The surface this nanobody covers is a mostly helical patch on the D-alanyl carrier protein from Niallia. Hydrophobic side chains lie there among acidic and other polar ones, and a loop runs along one edge.

The target sequence: MDFKEKVLQVIAEVCQDDVVKEELDLDLFDSGIIDSFGTVELLFQFDDQLNITVPITEFDRDTWNTPNAIVDRLNELK

The starting nanobody: EVQLLESGGGEVQPGGSLRLSCAASGFTISRYLTSWYRQAPGKQREWVSTISRRGLIMYAESVKGRFTISRDNAKNTLYLQMSSLRAEDTAVYYCAKALGLGLYFFNPDNLYWGQGTLVTVKP

Backbone model:
């Protein structure tokens, strides 16, 4: 399974919504699909499932706001 | 059987420090997400801090810079070092272990809970 598919699967699991695999430019925060607790869980799951540790200071809801954006940011960190 | 036993609570003056311990049995603490929560009288249980299997640590904004989560794998124990304590930190503090992979660890139904230890910060 390629990296993008793995990332999208993790996001869908945390959000409990497969729409994130289809609407790749949907703003996850403005839509209410994810909140601050979901964000913390997402970063923990990126660390646990993808072996990518996202520094809390690099996470920003304005630039990590869509499935595509998250994939791009994680590609920069892997 | 999974068990979590908190200790180290007590009374302390404002600005003081305490170290809470959570002795784990029935599982290896470093293989799971483990957390501290707290519950003040009349309030909902509140997330404080979590440490992941790989050592990723996060804190609630209200305690960041004052509390430090850590673990000792040889003793199978989770710790919370609390400093600069304030009256609003008065609560029963709970140790918690995530089920499975740790998905949905903010949902209380997905956690194993300790019995709690009381921390009282005097006015």
């Amino acid at each position: 399974m390629d990296f993008k598919e793995k990332v999208l699967q993790v996001i869908a699991e945390v959000c409990q919504d497969d729409v994130v695999k289809e609407e790749l430019d949907l703003d996850l925060f403005d839509s209410g699909i994810i909140d601050s607790f979901g964000t913390v869980e997402l970063l923990f799951q990126f660390d646990d499932q993808l072996n990518i540790t996202v520094p809390i200071t690099e996470f920003d809801r304005d630039t990590w706001n869509t499935p595509n954006a998250i994939v791009d940011r994680l590609n920069e960190l892997k | 059987e999974v068990q979590l036993l908190e200790s180290g609570g007590g009374e302390v003056q404002p600005g003081g420090s305490l170290r809470l311990s959570c002795a784990a049995s029935g599982f290896t603490i470093s293989r799971y997400l483990t957390s501290w929560y707290r519950q003040a009288p009349g309030k909902q249980r509140e997330w404080v801090s979590t440490i992941s299997r790989r050592g990723l640590i996060m804190y609630a904004e209200s305690v960041k810079g004052r509390f430090t989560i850590s673990r000792d794998n040889a003793k199978n124990t989770l710790y919370l070092q609390m400093s600069s304590l304030r009256a609003e930190d008065t609560a029963v503090y709970y140790c918690a272990k995530a089920l499975g992979l740790g998905l949905y660890f903010f949902n209380p139904d997905n956690l194993y809970w300790g019995q709690g230890t009381l921390v009282t910060v005097k006015p």

All structures and binding outcomes here are computed, with no experiment behind them. Numbering is sequential along each chain and follows no antibody scheme.

At the start, the binder's CDR2 loop lies over target F44, D47 and D48, while CDR3 reaches target E13, F37, E41 and their neighbours. Each round compares a variant with the reference, the best design so far.

## Round 1: F105→R

If we introduce F105→R, should we expect a better binder? No, expect a decline. In CDR3, F105 rests against target E41 and F44. Arginine could in principle pair with the glutamate, but the variant has no reliable pose, suggesting that hydrophobic contact matters more here.

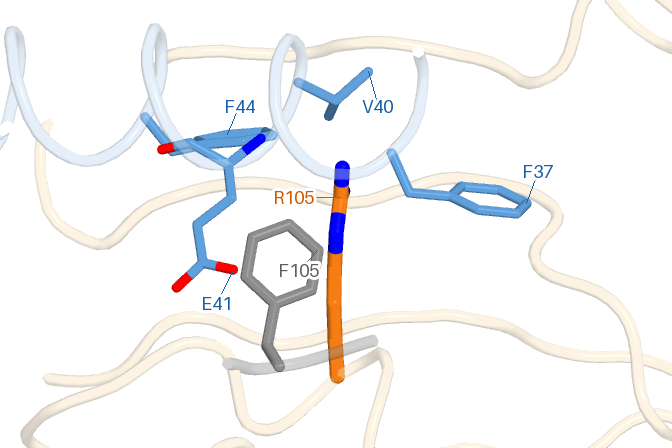
F105→R laid onto the reference pose, with the old side chain gray, the new one orange, and target F37, V40, E41 and F44 blue. Throughout, dashed lines are the polar contacts of just the one model drawn; the text follows the consensus of the predictions, so the two can differ.

## Round 2: L56→V

Would L56→V be worth keeping? No, predicted binding declines. The CDR2 leucine lies against target F44 and D47, and with valine the binder cannot be placed confidently. The shorter side chain may not reach far enough.

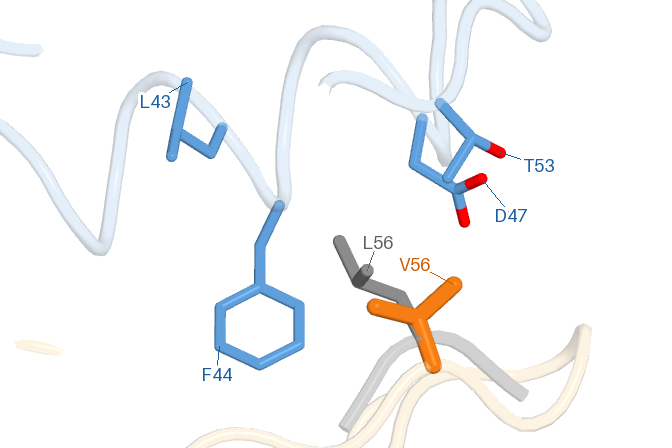
L56→V beside target L43, F44, D47 and T53.

## Round 3: S52→T/R54→L

Will the target be bound less tightly after S52→T/R54→L? Yes, far less tightly, the prediction says. Binder S52 touches target F44 and hydrogen-bonds to target D47, with which binder R54 forms a salt bridge. Leucine removes that charge and threonine adds bulk, but the pose is uncertain and neither change can be blamed alone.

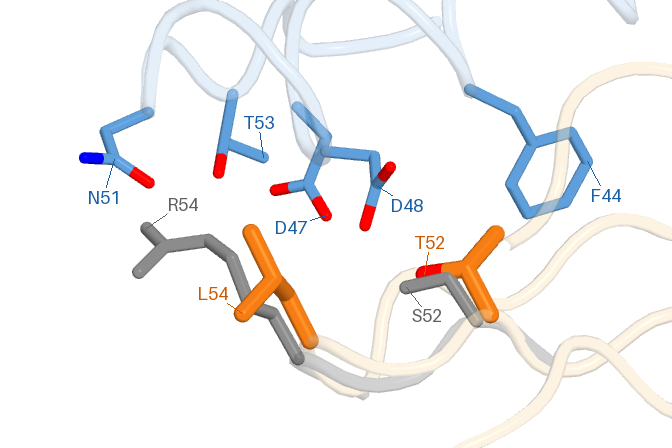
S52→T/R54→L laid onto the reference pose, near target F44, D47 and N51.

## Round 4: R53→K/L103→W

If the reference acquires R53→K/L103→W, which way does binding move? Probably nowhere, as the prediction stays flat. Lysine preserves the arginine's salt bridge to target D48, and also packs against that residue and bonds to its backbone. Tryptophan only grazes target E41 and Q45, whereas leucine sits against the latter. The changes may be neutral or may cancel, and neither is kept.

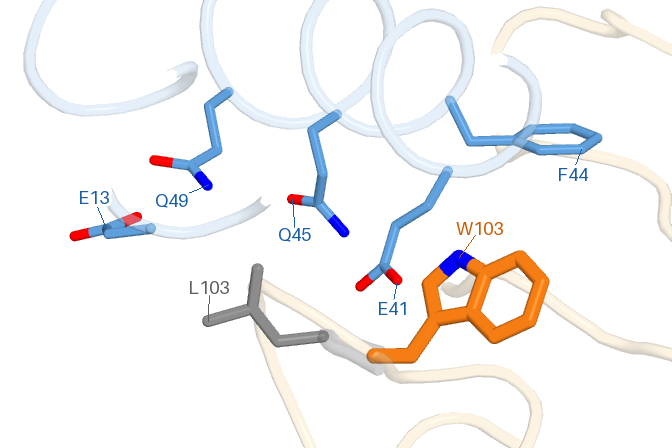
L103→W beside target E41, F44, Q45 and Q49.

## Round 5: S52→Y

Should we expect an improvement from S52→Y? No, expect a steep decline. The serine fits against target F44 while bonding to target D47. Tyrosine carries its hydroxyl on a large ring that probably has no room here, and no dependable pose emerges.

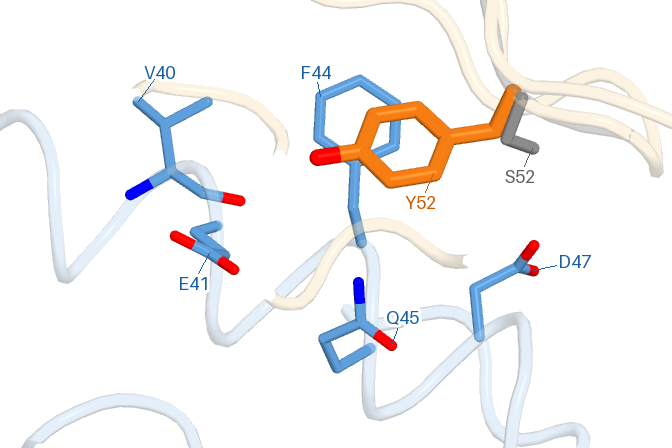
S52→Y laid onto the reference pose, near target E41, F44 and D47.

## Round 6: S52→I

Is S52→I worth adopting? No, computed binding falls sharply, and the binder's placement becomes uncertain. Isoleucine cannot replace the serine's hydrogen bond to target D47, and its branched side chain may crowd target F44.

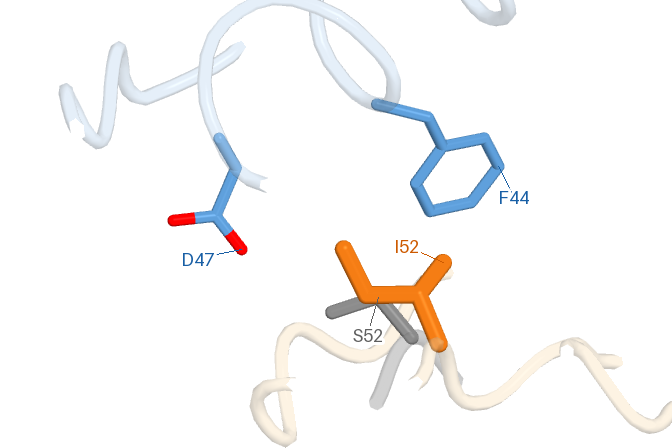
S52→I beside target F44 and D47.

## Round 7: S52→E

Does S52→E loosen the hold on the target? Yes, the predicted hold is much looser. There is no trustworthy pose to inspect, but glutamate would put a negative charge beside target D47, where serine offers a small, neutral hydrogen-bond donor.

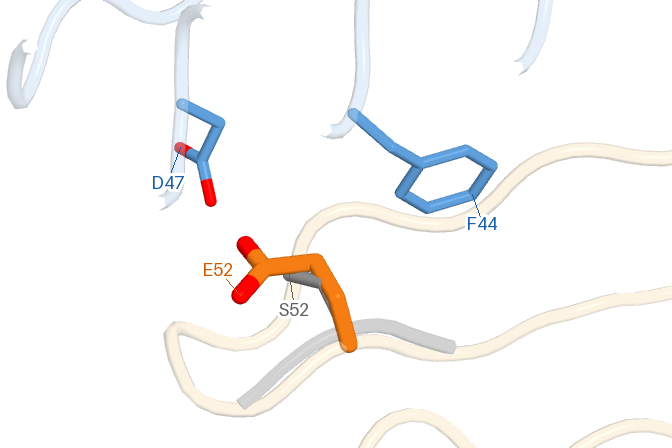
S52→E laid onto the reference pose, near target F44 and D47.

## Round 8: T50→V/Y104→N

Where does binding go with T50→V/Y104→N? Downward, according to the prediction. Binder T50 contacts target F44, while Y104 leans on target E13 and bonds through its backbone to target E41. The variant gives up a hydroxyl at the first position and a ring at the second. Its pose is unresolved, and either loss could be responsible.

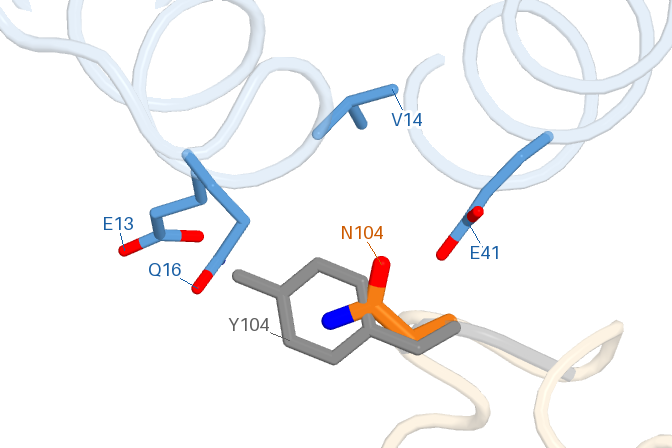
Y104→N beside target E13, V14, Q16 and E41.

## Round 9: Y104→L

If we introduce Y104→L, should the binder improve? Yes, a large improvement is expected, and this becomes the reference. Leucine trades the tyrosine's contact with target E13 for packing against target V14, E41 and Q45. A compact aliphatic group seems to suit the valine and the carbon stems of its polar neighbours. CDR2 gains too: binder R54 bonds to target T53, and binder L56 meets target L43 and T53.

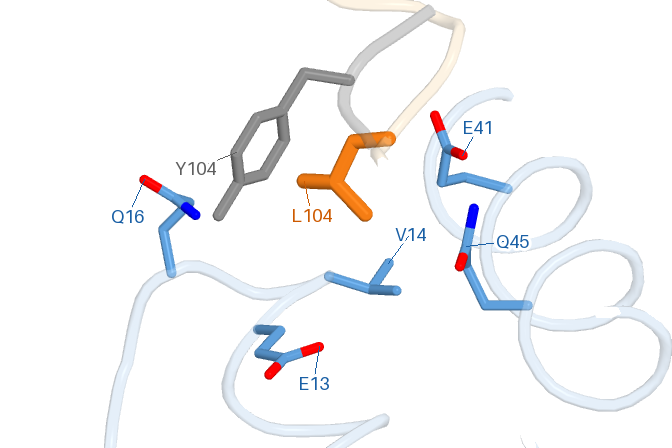
Y104→L beside target E13, V14, E41 and Q45.

## Round 10: R53→F

Would R53→F be a change to keep? No, predicted binding drops steeply. In the current reference, the arginine forms a salt bridge with target D48 and hydrogen-bonds to its backbone and to target N51. Phenylalanine can do none of this and merely brushes target D47.

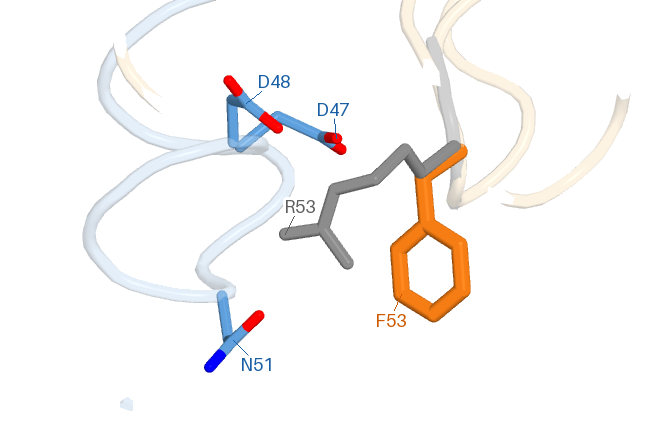
R53→F beside target D47, D48 and N51.

## Round 11: R54→Y

Will the target be held less tightly after R54→Y? Yes, modelled binding weakens. Tyrosine still lies against target D47 and N51 and bonds to the latter, but the salt bridge to target D47 and the bond to target T53 disappear. Binder F106 also leaves target V40. New packing elsewhere, on target F37 and D48, apparently does not compensate.

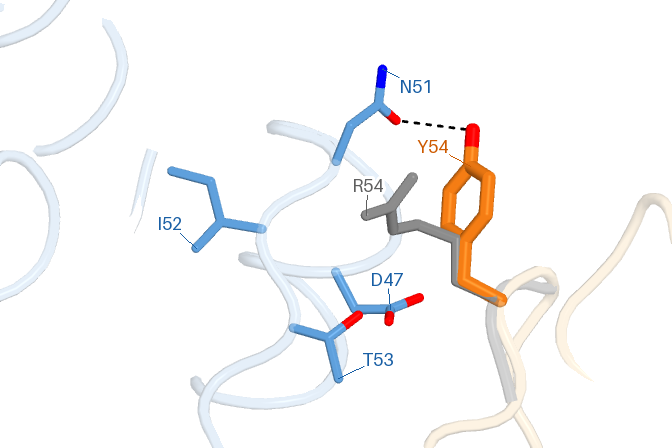
R54→Y beside target D47, N51, I52 and T53.

## Round 12: F105→L

Suppose the reference takes on F105→L: which way does binding move? Upward, by prediction, and the change is carried forward. Leucine keeps the contact with target F44 and the backbone bond to target E41, but no longer packs against that glutamate. Elsewhere, binder L33 reaches target D48, and binder R54 loses its salt bridge. The smaller side chain may settle more easily, though these mixed contacts do not clearly explain the gain.

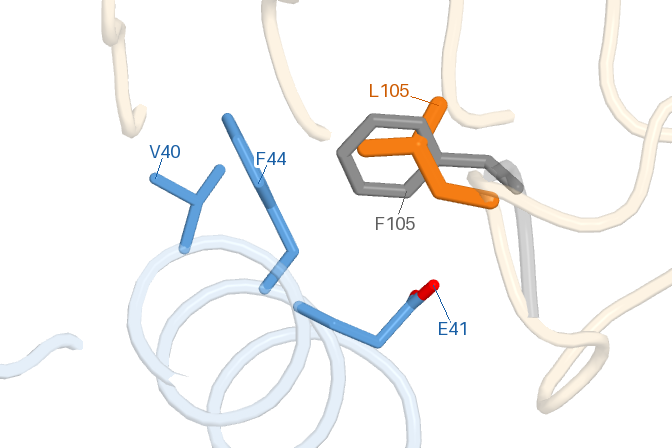
F105→L beside target V40, E41 and F44.

## Round 13: R54→D

Should we expect R54→D to help? No, expect a large decline. Even without its salt bridge, the arginine rests on target D47 and bonds to target T53 and the backbone of target N51. Aspartate leaves no convincing pose, plausibly because it is too short for those bonds and is repelled by the nearby acid.

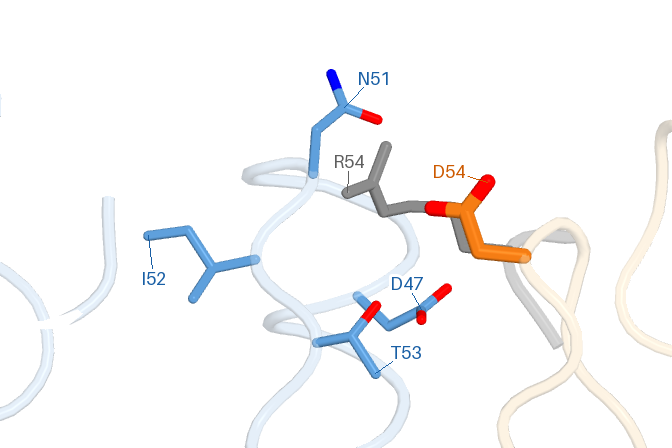
R54→D laid onto the reference pose, near target D47, N51 and T53.

## Round 14: L105→R

If L105→R is adopted, does it earn its place? No, computed binding is far worse. Where leucine covers target F44, arginine turns up in a shifted pose, pairing with target D35 and bonding to the backbone of target V14. Binder W47 comes off target V40, and CDR3 loses backbone bonds to target Q45 and D48. The new salt bridge seems a poor trade for that fit.

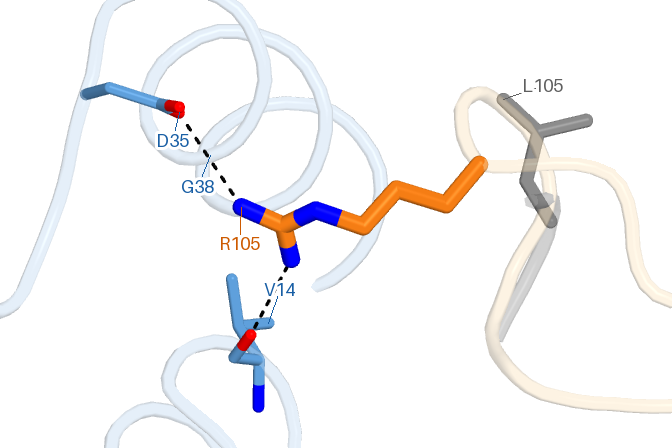
L105→R with the old binder laid onto the new pose, near target V14, D35 and G38.

## Round 15: R53→N

Is the grip weaker after R53→N? Yes, it is predicted to weaken. Asparagine only skims target D47 and D48, losing the arginine's bonds to target D48 and N51, and binder L33 also slips off target D48. Polarity without length or positive charge appears insufficient.

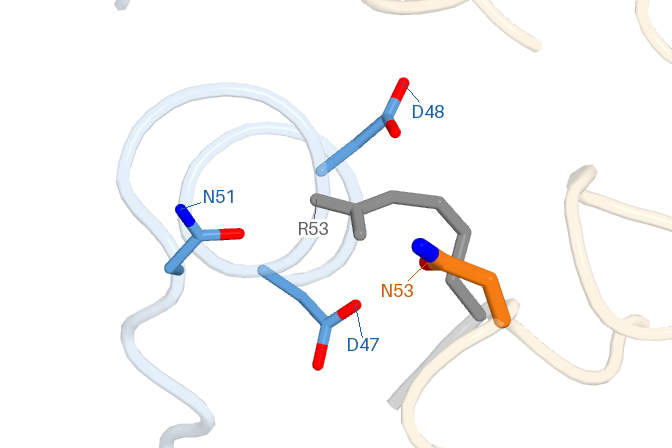
R53→N beside target D47, D48 and N51.

## Round 16: G102→L

In which direction does G102→L take binding? Sharply downward, in the prediction. The glycine's backbone bonds to target D48 and Q49, whereas leucine lands on target V14 and E41. Neighbouring CDR3 backbone bonds switch partners, and CDR2 loses contact with target L43 and T53, although binder R54 regains its salt bridge. Glycine probably permits a loop shape that leucine disrupts.

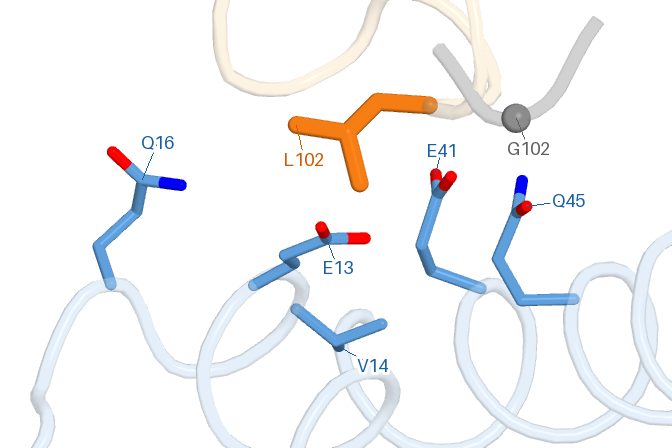
G102→L with the old binder laid onto the new pose, near target V14, E41 and Q45.

## Round 17: R53→K/M58→I

If we introduce R53→K/M58→I, should we expect a better binder? Yes, improvement is expected, and both changes join the reference. Lysine keeps the hydrogen bonds to target N51 and the backbone of target D48, with packing in place of the salt bridge. Isoleucine retains the methionine's contacts with target V40, L43 and F44 and adds target I56. That wider hydrophobic coverage may help, but neither change is tested alone.

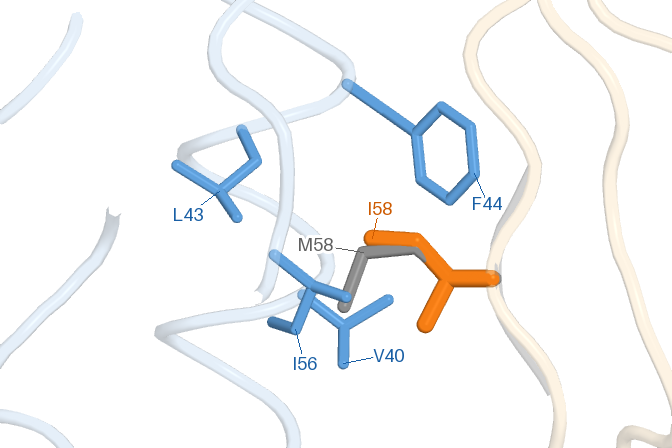
M58→I beside target V40, L43, F44 and I56.

## Round 18: L101→N/F106→N

Would L101→N/F106→N be worth keeping? No, predicted binding falls a long way. Binder position 101 makes only glancing contact before and after. F106, however, covers target F37, V40 and E41, and its replacement scarcely reaches the glutamate. CDR3 also loses backbone bonds to target Q45, D48 and Q49. Removing the ring is a plausible cause, though the changes cannot be separated.

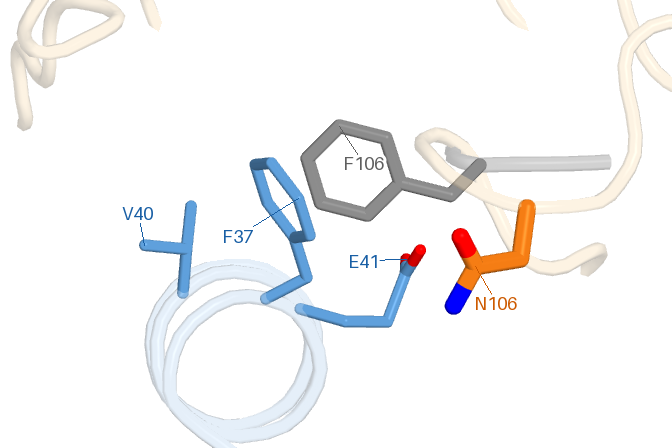
F106→N beside target F37, V40 and E41.

## Round 19: S52→N/L101→D

Will the target be bound less tightly after S52→N/L101→D? Yes, modelled binding is much weaker, with no reliable pose. Asparagine may be too large for the serine's place against target F44 and D47. Aspartate brings negative charge to where leucine lightly touches target D48. Either or both could be at fault.

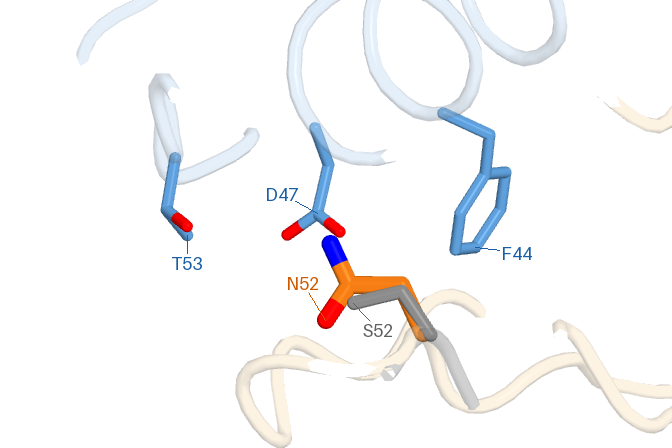
S52→N laid onto the reference pose, near target F44, D47 and T53.

## What this surface asks for

The best design overall carries R53→K/M58→I/Y104→L/F105→L. It has a confidently modelled interface and is predicted to bind far better than the start.

Its sequence: EVQLLESGGGEVQPGGSLRLSCAASGFTISRYLTSWYRQAPGKQREWVSTISKRGLIIYAESVKGRFTISRDNAKNTLYLQMSSLRAEDTAVYYCAKALGLGLLLFNPDNLYWGQGTLVTVKP

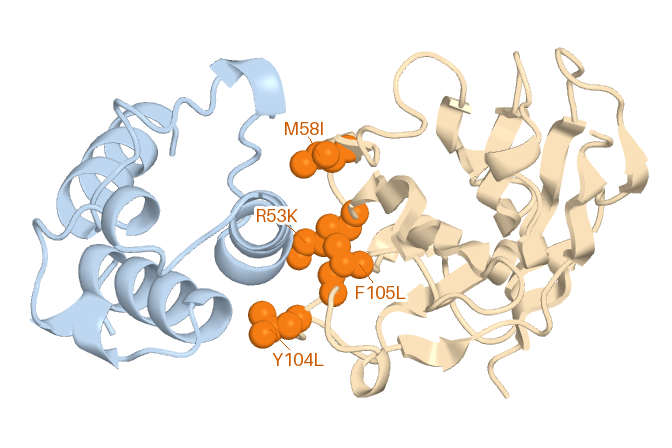
The whole final complex, with the target pale blue, the binder pale orange and the side chains that differ from the start as orange spheres.

The predictions favor close coverage of target F44, supplied by binder L33, T50, S52, L56, I58 and L105, with binder W47 and F106 covering target V40 nearby. Fit appears to count for more than size: leucine is preferred to the starting aromatics at binder positions 104 and 105, and to the shorter valine at 56.

Along the polar edge formed by target D47, D48 and N51, they favor a small serine at binder position 52, followed by long, positive hydrogen-bond donors: lysine or arginine at 53 and arginine at 54. In CDR3, they favor glycine at 102, where the backbone itself meets the target.

In the binder, the predictions argue against bulk at 52, acids at 52 or 54, aromatic rings at 53 or 54, a short polar side chain at 53, leucine at 102 and arginine at 105. Acidic as this target is, positive charge seems to belong at the edge of the site, with hydrophobic side chains over its centre.